The starting design is a 71-residue minibinder that lays its third strand along a strand of the target, an F-box domain-containing protein from Bdelloidea, and rests its first helix against a target helix.

Target: MTPSTANILTLSDEILLNIFNKLDNMDVLYSIIGVNRILDRVARDTSFTQSLNFLKILDNTNNLKINFILDRFCLDIIPRIKHSIKCLTIDLFSIDRVLRIGNYPQLRKLTLNNVQR

Starting design: MKKKKATIRFKLTFKDDDGDEPVEYEVPITIDDDNFAETIIKPINKILKKFKSVSGKPKYLEFYFDYLIPL

A model of the two together, with the target as the first chain:
Amino acid sequence: MTPSTANILTLSDEILLNIFNKLDNMDVLYSIIGVNRILDRVARDTSFTQSLNFLKILDNTNNLKINFILDRFCLDIIPRIKHSIKCLTIDLFSIDRVLRIGNYPQLRKLTLNNVQR
Amino acid sequence: MKKKKATIRFKLTFKDDDGDEPVEYEVPITIDDDNFAETIIKPINKILKKFKSVSGKPKYLEFYFDYLIPL
Repeated sequence: MTPSTANILTLSDEILLNIFNKLDNMDVLYSIIGVNRILDRVARDTSFTQSLNFLKILDNTNNLKINFILDRFCLDIIPRIKHSIKCLTIDLFSIDRVLRIGNYPQLRKLTLNNVQR
Repeated sequence: MKKKKATIRFKLTFKDDDGDEPVEYEVPITIDDDNFAETIIKPINKILKKFKSVSGKPKYLEFYFDYLIPL
């Protein structure tokens, strides 16, 4: 075995899960989903896909960056994992867009942030 | 075309309330797989209208989906 074959893509799914579990699940989803087949498969584990909390992203005051991140979630990430989502936390301004992506067959809890301005 | 009955429980935490006590109640809804977003948004808007005249401002709304018919 050569050192060039001991990169992140040669690690077992269990090791990758342990690495990804040290990160916030929203970061795992945003950064890993769709990157490649191996990492995408691991990032789709229920550990990362059951509870989505967009309020952590919304703590960022940059509206353009927030919209860019929401676009990637709504257009790419959520469609791939929505069958597994059980808990969803988001603001009132984005809920219509997120719910119109499709069905959420396992949704059990929805939290809306209504901090009014 | 499968329609599910679900009970939605709402939890409200008012920003100006002492102690952040939740207000909970149940609204029965029928979930429509063909129009999922409208099925959920209507009860949300109804709740927001019902509480718009309350002096406190809720911090968040929590909706729990309790399915009355087994999946």

Binder residues 59 to 65 pair with target residues 108 to 114, while the binder helix covers the target's Asp96, Leu99 and Arg100. Below, residues numbered up to 71 are the binder's, and higher numbers are the target's. All structures and binding outcomes here come from computation, not measurement.

## Mutant 1

The changes are p.Leu48Ile, in the helix, and p.Leu61Ile, in the strand. Leu48 grazes target Leu92, and Leu61 pairs its backbone with Leu112. Predicted affinity rises, and this becomes the working design. Ile61 keeps the pairing and adds packing on Val115, while Ile48 brushes Leu92, Leu112 and Val115. Isoleucine's branched shape suits strands, which may help at 61.

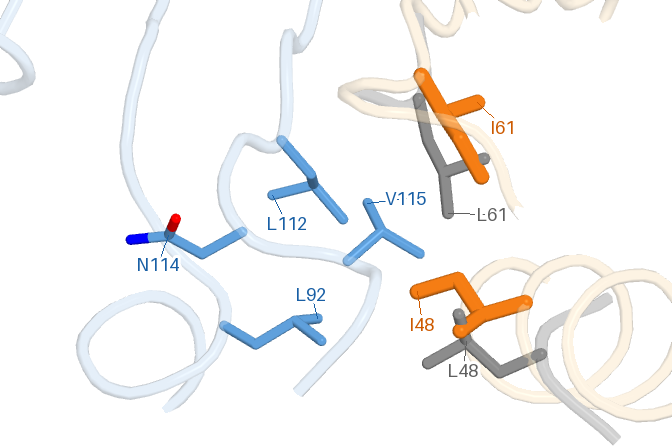
Changes p.Leu48Ile and p.Leu61Ile near target Leu92, Leu112 and Val115, with old side chains gray, new ones orange and target residues blue. The close-ups each come from a single predicted structure, whose polar contacts are dashed; only those that persist from model to model count as bonds in the text.

## Mutant 2

Here p.Tyr64Asp, p.Phe65Trp and p.Tyr67Val replace strand aromatics that lie against target Lys109 (Tyr64), Arg108 (Phe65) and Leu107 (Phe65 and Tyr67). The combination is predicted to impair binding severely. No reliable pose emerges, so the damage cannot be traced to one change.

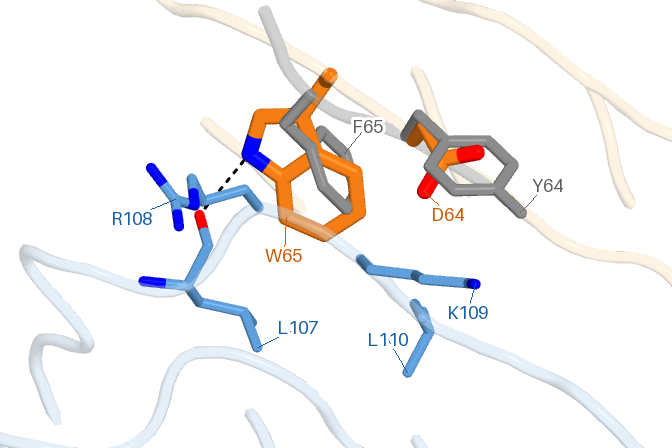
Changes p.Tyr64Asp and p.Phe65Trp beside target Leu107 to Leu110.

## Mutant 3

In the helix, p.Ala37His enlarges a residue touching target Arg100; in a loop, p.Pro58Val replaces one touching Val115. The modelled interaction gets weaker. Val58 hydrogen-bonds through backbone to Asn114 and His37 still meets Arg100, but the Glu38 salt bridge to Arg100 disappears, along with packing on Asp96 and Val115. Histidine may crowd the arginine.

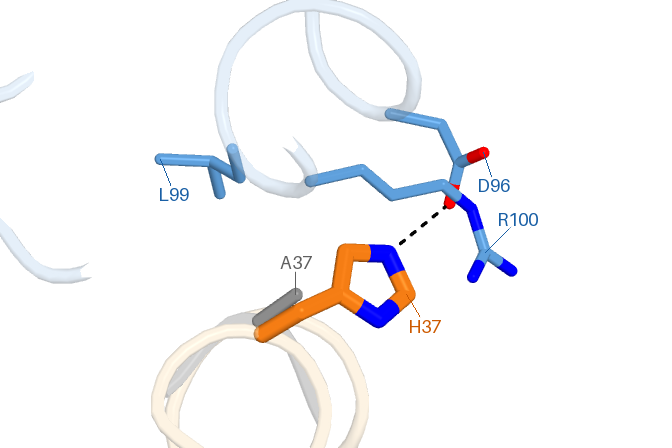
Change p.Ala37His with target Asp96, Leu99 and Arg100.

## Mutant 4

This mutant pairs p.Pro58Gln with p.Glu62Arg. Pro58 contacts target Val115, while Glu62 touches Thr111 and forms a salt bridge with Lys109. Predicted affinity falls steeply. Gln58 bonds to Asn114, but Arg62 retains only Thr111. Putting a positive charge beside the lysine is the likely cost.

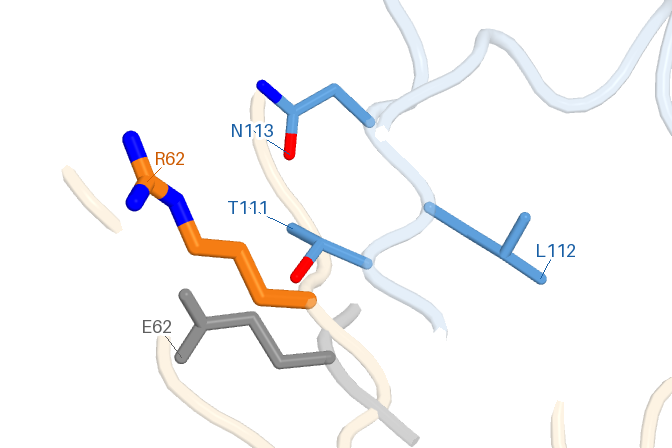
Change p.Glu62Arg near target Thr111, Leu112 and Asn113, with the old binder overlaid on the new pose.

## Mutant 5

The changes are p.Ala37Asp, p.Ile41Phe and p.Phe63Trp. Ala37 meets target Arg100, Ile41 lies on Asp96 and Leu99, and Phe63 on Leu110 and Leu112. Together they are predicted to be very harmful. The model finds no dependable arrangement, perhaps because larger rings overfill the space between the proteins.

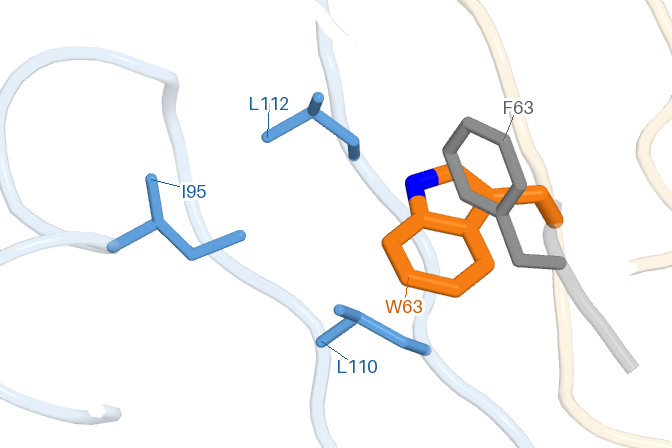
Change p.Phe63Trp with target Ile95, Leu110 and Leu112.

## Mutant 6

Next come p.Asp33His, p.Tyr60Met and p.Phe63Tyr, at residues touching target Asn103, Asn113 and the Leu110/Leu112 pair, respectively. The modelled interaction gets much weaker. His33 hydrogen-bonds to Asn103, Met60 moves to Thr111, and Tyr63 keeps the old contacts. Those contacts do not explain the loss, though a hydroxyl may sit poorly among leucines.

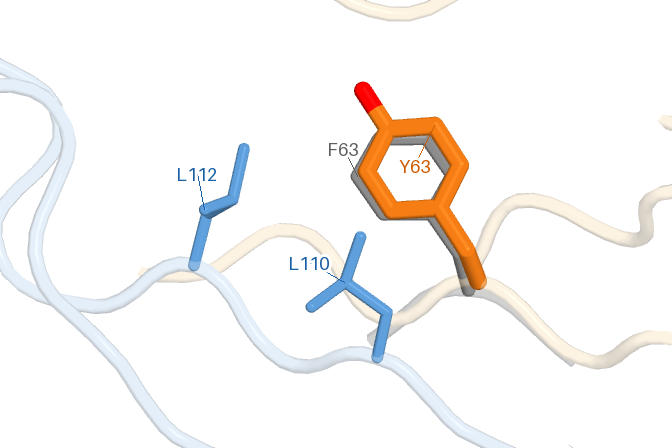
Change p.Phe63Tyr against target Leu110 and Leu112.

## Mutant 7

With p.Glu38Tyr, p.Ile48Tyr and p.Phe65Gln, the residues replaced are the salt-bridge partner of target Arg100, a light contact near Leu92, and the ring on Leu107 and Arg108. Predicted affinity drops sharply. No trustworthy pose remains; losing both a charge pair and nonpolar packing is a plausible cause.

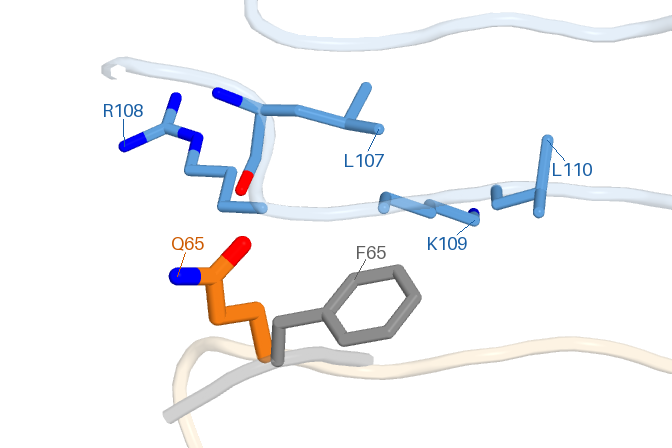
Change p.Phe65Gln beside target Leu107 to Leu110.

## Mutant 8

Lys59 pairs its backbone with target Asn114, and the terminal Leu71 has no lasting contact. Changing them by p.Lys59Ala and p.Leu71Lys is predicted to impair binding. Ala59 keeps the backbone bond and Lys71 finds no steady partner, so the contacts leave this result unexplained.

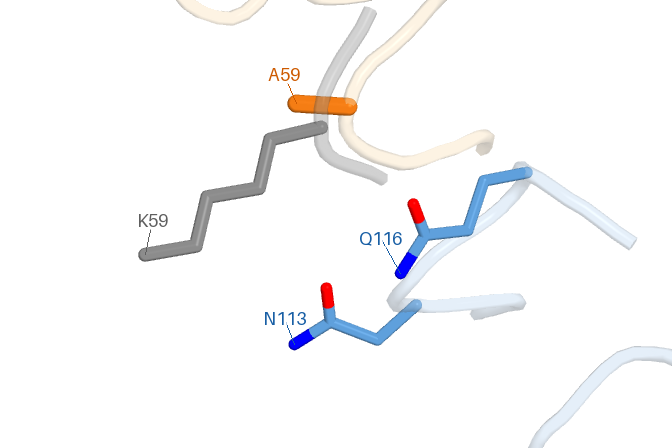
Change p.Lys59Ala near target Asn113 and Gln116.

## Mutant 9

The strand receives p.Glu62Gln and p.Phe63Tyr, where Glu62 bridges to target Lys109 and Phe63 pairs with Leu110 and packs against both it and Leu112. The pair is predicted to be highly harmful. The salt bridge vanishes, and Tyr63 now pairs with Leu112. The strand appears to slip out of register, perhaps for want of its charge anchor.

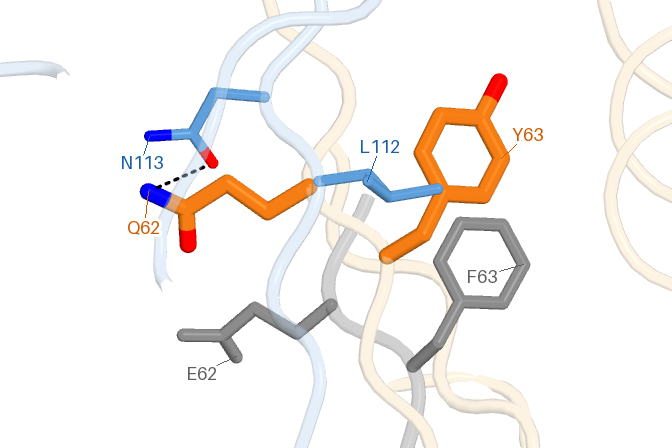
Changes p.Glu62Gln and p.Phe63Tyr near target Leu112 and Asn113, with the old binder overlaid on the new pose.

## Mutant 10

This mutant combines p.Ile41Leu, p.Pro58Val and p.Phe63Ile. Ile41 rests on target Asp96 and Leu99, Pro58 on Val115, and Phe63 on Leu110 and Leu112. Predicted affinity rises greatly, making this the working design. Leu41 and Ile63 keep their predecessors' partners, Val58 bonds through backbone to Asn114, and Ile48 settles onto Leu92. A compact side chain at 63 may fit the leucines better than a ring, but the three changes share the credit.

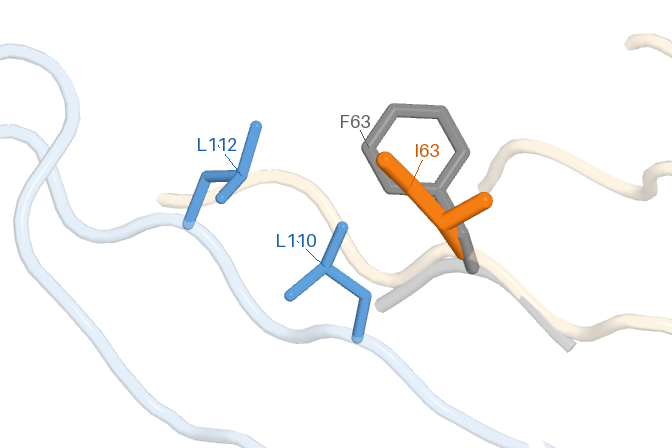
Change p.Phe63Ile against target Leu110 and Leu112.

## Mutant 11

The changes are p.Asp33Glu, at a loop residue skimming target Asn103, and p.Ala37His, at the alanine on Leu99 and Arg100. The modelled interaction weakens. Glu33 packs against Asn103 and His37 hydrogen-bonds to Arg100, but Glu38 loses its salt bridge. The new bond seems a poor exchange for the charge pair.

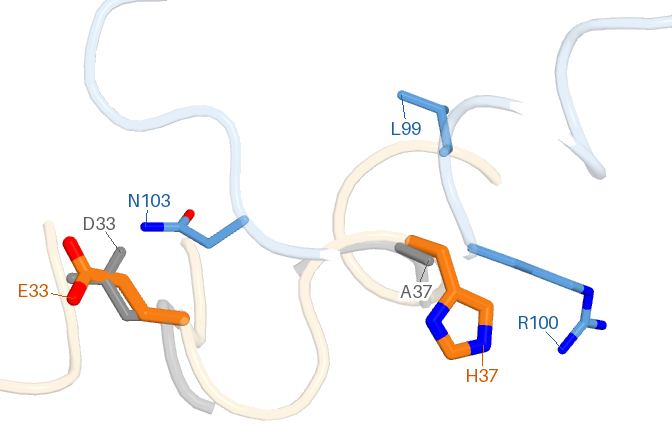
Changes p.Asp33Glu and p.Ala37His with target Leu99, Arg100 and Asn103.

## Mutant 12

Now p.Ala37His, over target Leu99 and Arg100, accompanies p.Tyr60Lys, whose tyrosine lies on Asn113. Predicted affinity falls. Lys60 still reaches Asn113, but Glu62 stops packing on Lys109. His37 again bonds to Arg100, apparently at the expense of the Glu38 bridge.

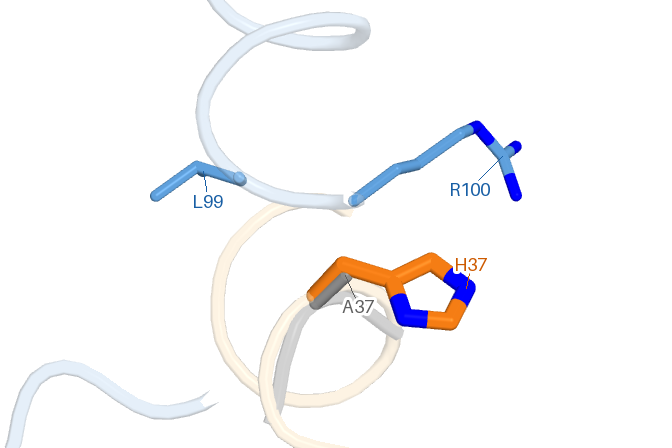
Change p.Ala37His with target Leu99 and Arg100.

## Mutant 13

Here p.Ala37His joins p.Lys57Arg and p.Tyr64Phe. Ala37 touches target Leu99 and Arg100, Lys57 has no regular partner, and Tyr64 lies along Lys109. The set is predicted to be harmful. Phe64 keeps its contact, Arg57 gains none, and His37 bonds to Asp96. Lys4 loses its bond to the Pro105 backbone, and the Glu38 bridge breaks again, pointing to histidine as the recurring problem.

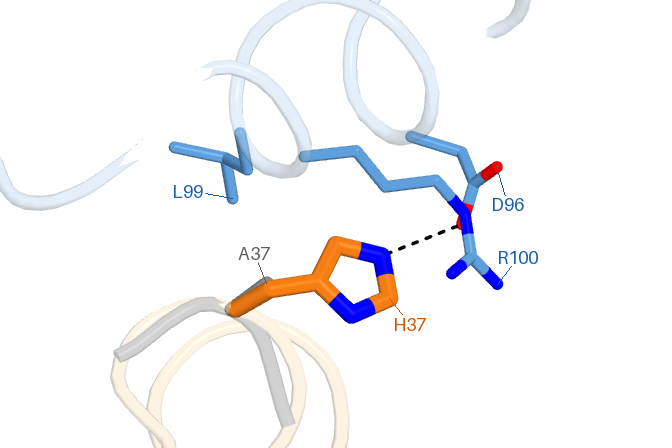
Change p.Ala37His with target Asp96, Leu99 and Arg100.

## Mutant 14

The changes are p.Phe36His, p.Leu41Ile and p.Phe65His. Phe36 covers target Asn103 and Tyr104, Leu41 covers Asp96 and Leu99, and Phe65 covers Leu107 and Arg108. The modelled interaction gets far weaker, with no credible pose. Earlier working designs tolerated Ile41, so the smaller, more polar rings are likelier causes.

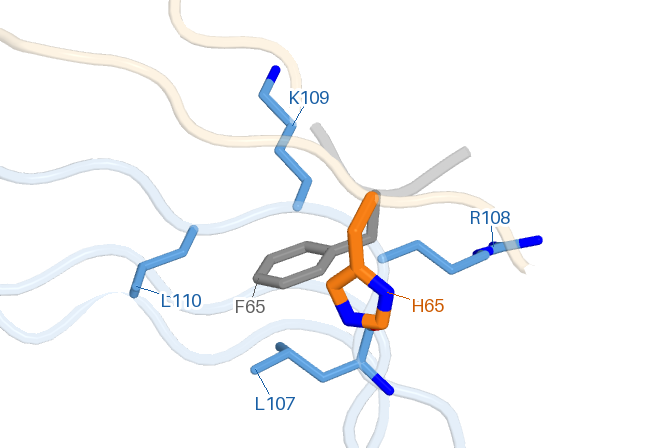
Change p.Phe65His beside target Leu107 to Leu110.

## Mutant 15

This time p.Leu41Ile, over target Asp96 and Leu99, comes with p.Phe65Arg and p.Tyr67Glu, at the two rings on Leu107. These are predicted to impair binding badly. Ile41 keeps its partners. Arg65 holds the Arg108 pairing and bonds to the Leu107 backbone, while Glu67 makes no lasting contact. Neither packs on Leu107, suggesting that this leucine needs nonpolar cover.

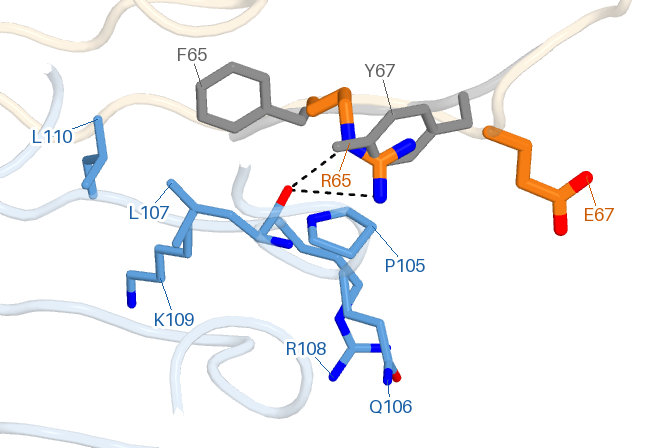
Changes p.Phe65Arg and p.Tyr67Glu along target Pro105 to Leu110.

## Mutant 16

Two loops are altered by p.Gly19Ile and p.Asp33Glu. Gly19 has no steady target contact, and Asp33 only skims target Asn103. Predicted affinity is essentially unchanged, and the working design stays. Ile19 finds no partner, and Glu33 packs on Asn103, a peripheral contact that seems to add little.

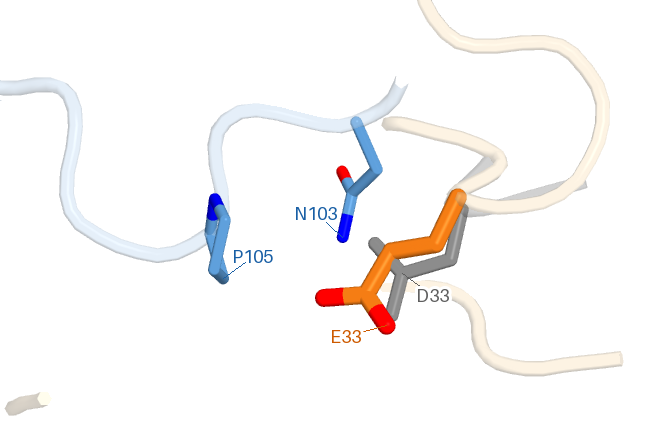
Change p.Asp33Glu near target Asn103 and Pro105.

## Mutant 17

Here p.Asp33Glu, at the edge of target Asn103, accompanies p.Phe36Asn, whose ring lies on Asn103 and Tyr104. Predicted affinity falls a long way. Glu33 hydrogen-bonds to Asn103, but Asn36 hardly reaches it and leaves Tyr104, while Ala37 and Ile40 lose Leu99. Since p.Asp33Glu looked harmless in mutant 16, removing the ring probably unseats the helix.

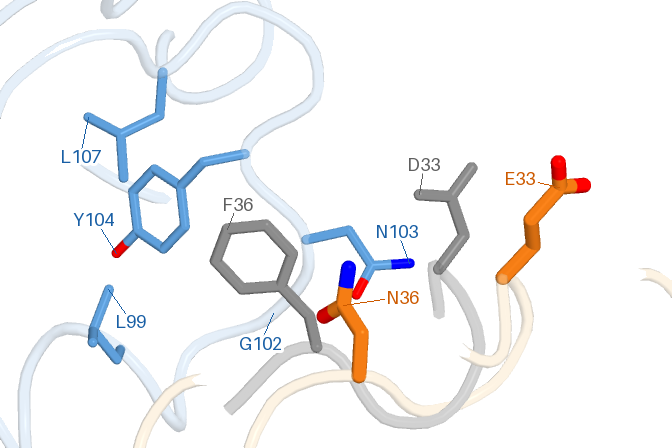
Changes p.Asp33Glu and p.Phe36Asn with target Leu99, Asn103 and Tyr104.

## What the target wants

The best design is mutant 10, carrying p.Ile41Leu, p.Leu48Ile, p.Pro58Val, p.Leu61Ile and p.Phe63Ile. Its predicted binding is much stronger than the starting design's, and its interface is modelled with confidence.

Final design: MKKKKATIRFKLTFKDDDGDEPVEYEVPITIDDDNFAETILKPINKIIKKFKSVSGKVKYIEIYFDYLIPL

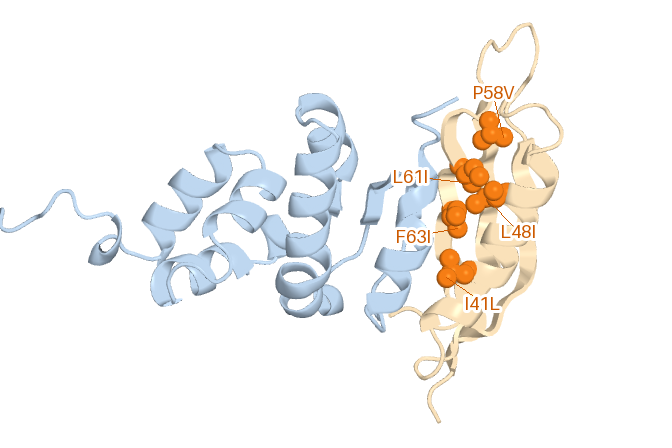
The final complex, with the target pale blue, the binder pale orange and side chains that differ from the start as orange spheres.

The predictions favor a binder strand paired in register with target Arg108, Leu110, Leu112 and Asn114. Isoleucine suits positions 61 and 63, and Phe65 and Tyr67 provide aromatic cover for Leu107. On the helix, they favor a ring at 36 against Asn103 and Tyr104, a small residue at 37, and aliphatic side chains at 41 and 48 against Leu99 and Leu92. Glutamates at 38 and 62 answer the positive charges of Arg100 and Lys109.

The predictions disfavor histidine at 37, tyrosine or tryptophan at 63, polar replacements for the rings at 36 and 65, and loss of either salt bridge. Because every mutant combines changes, these preferences are inferences from recurring patterns.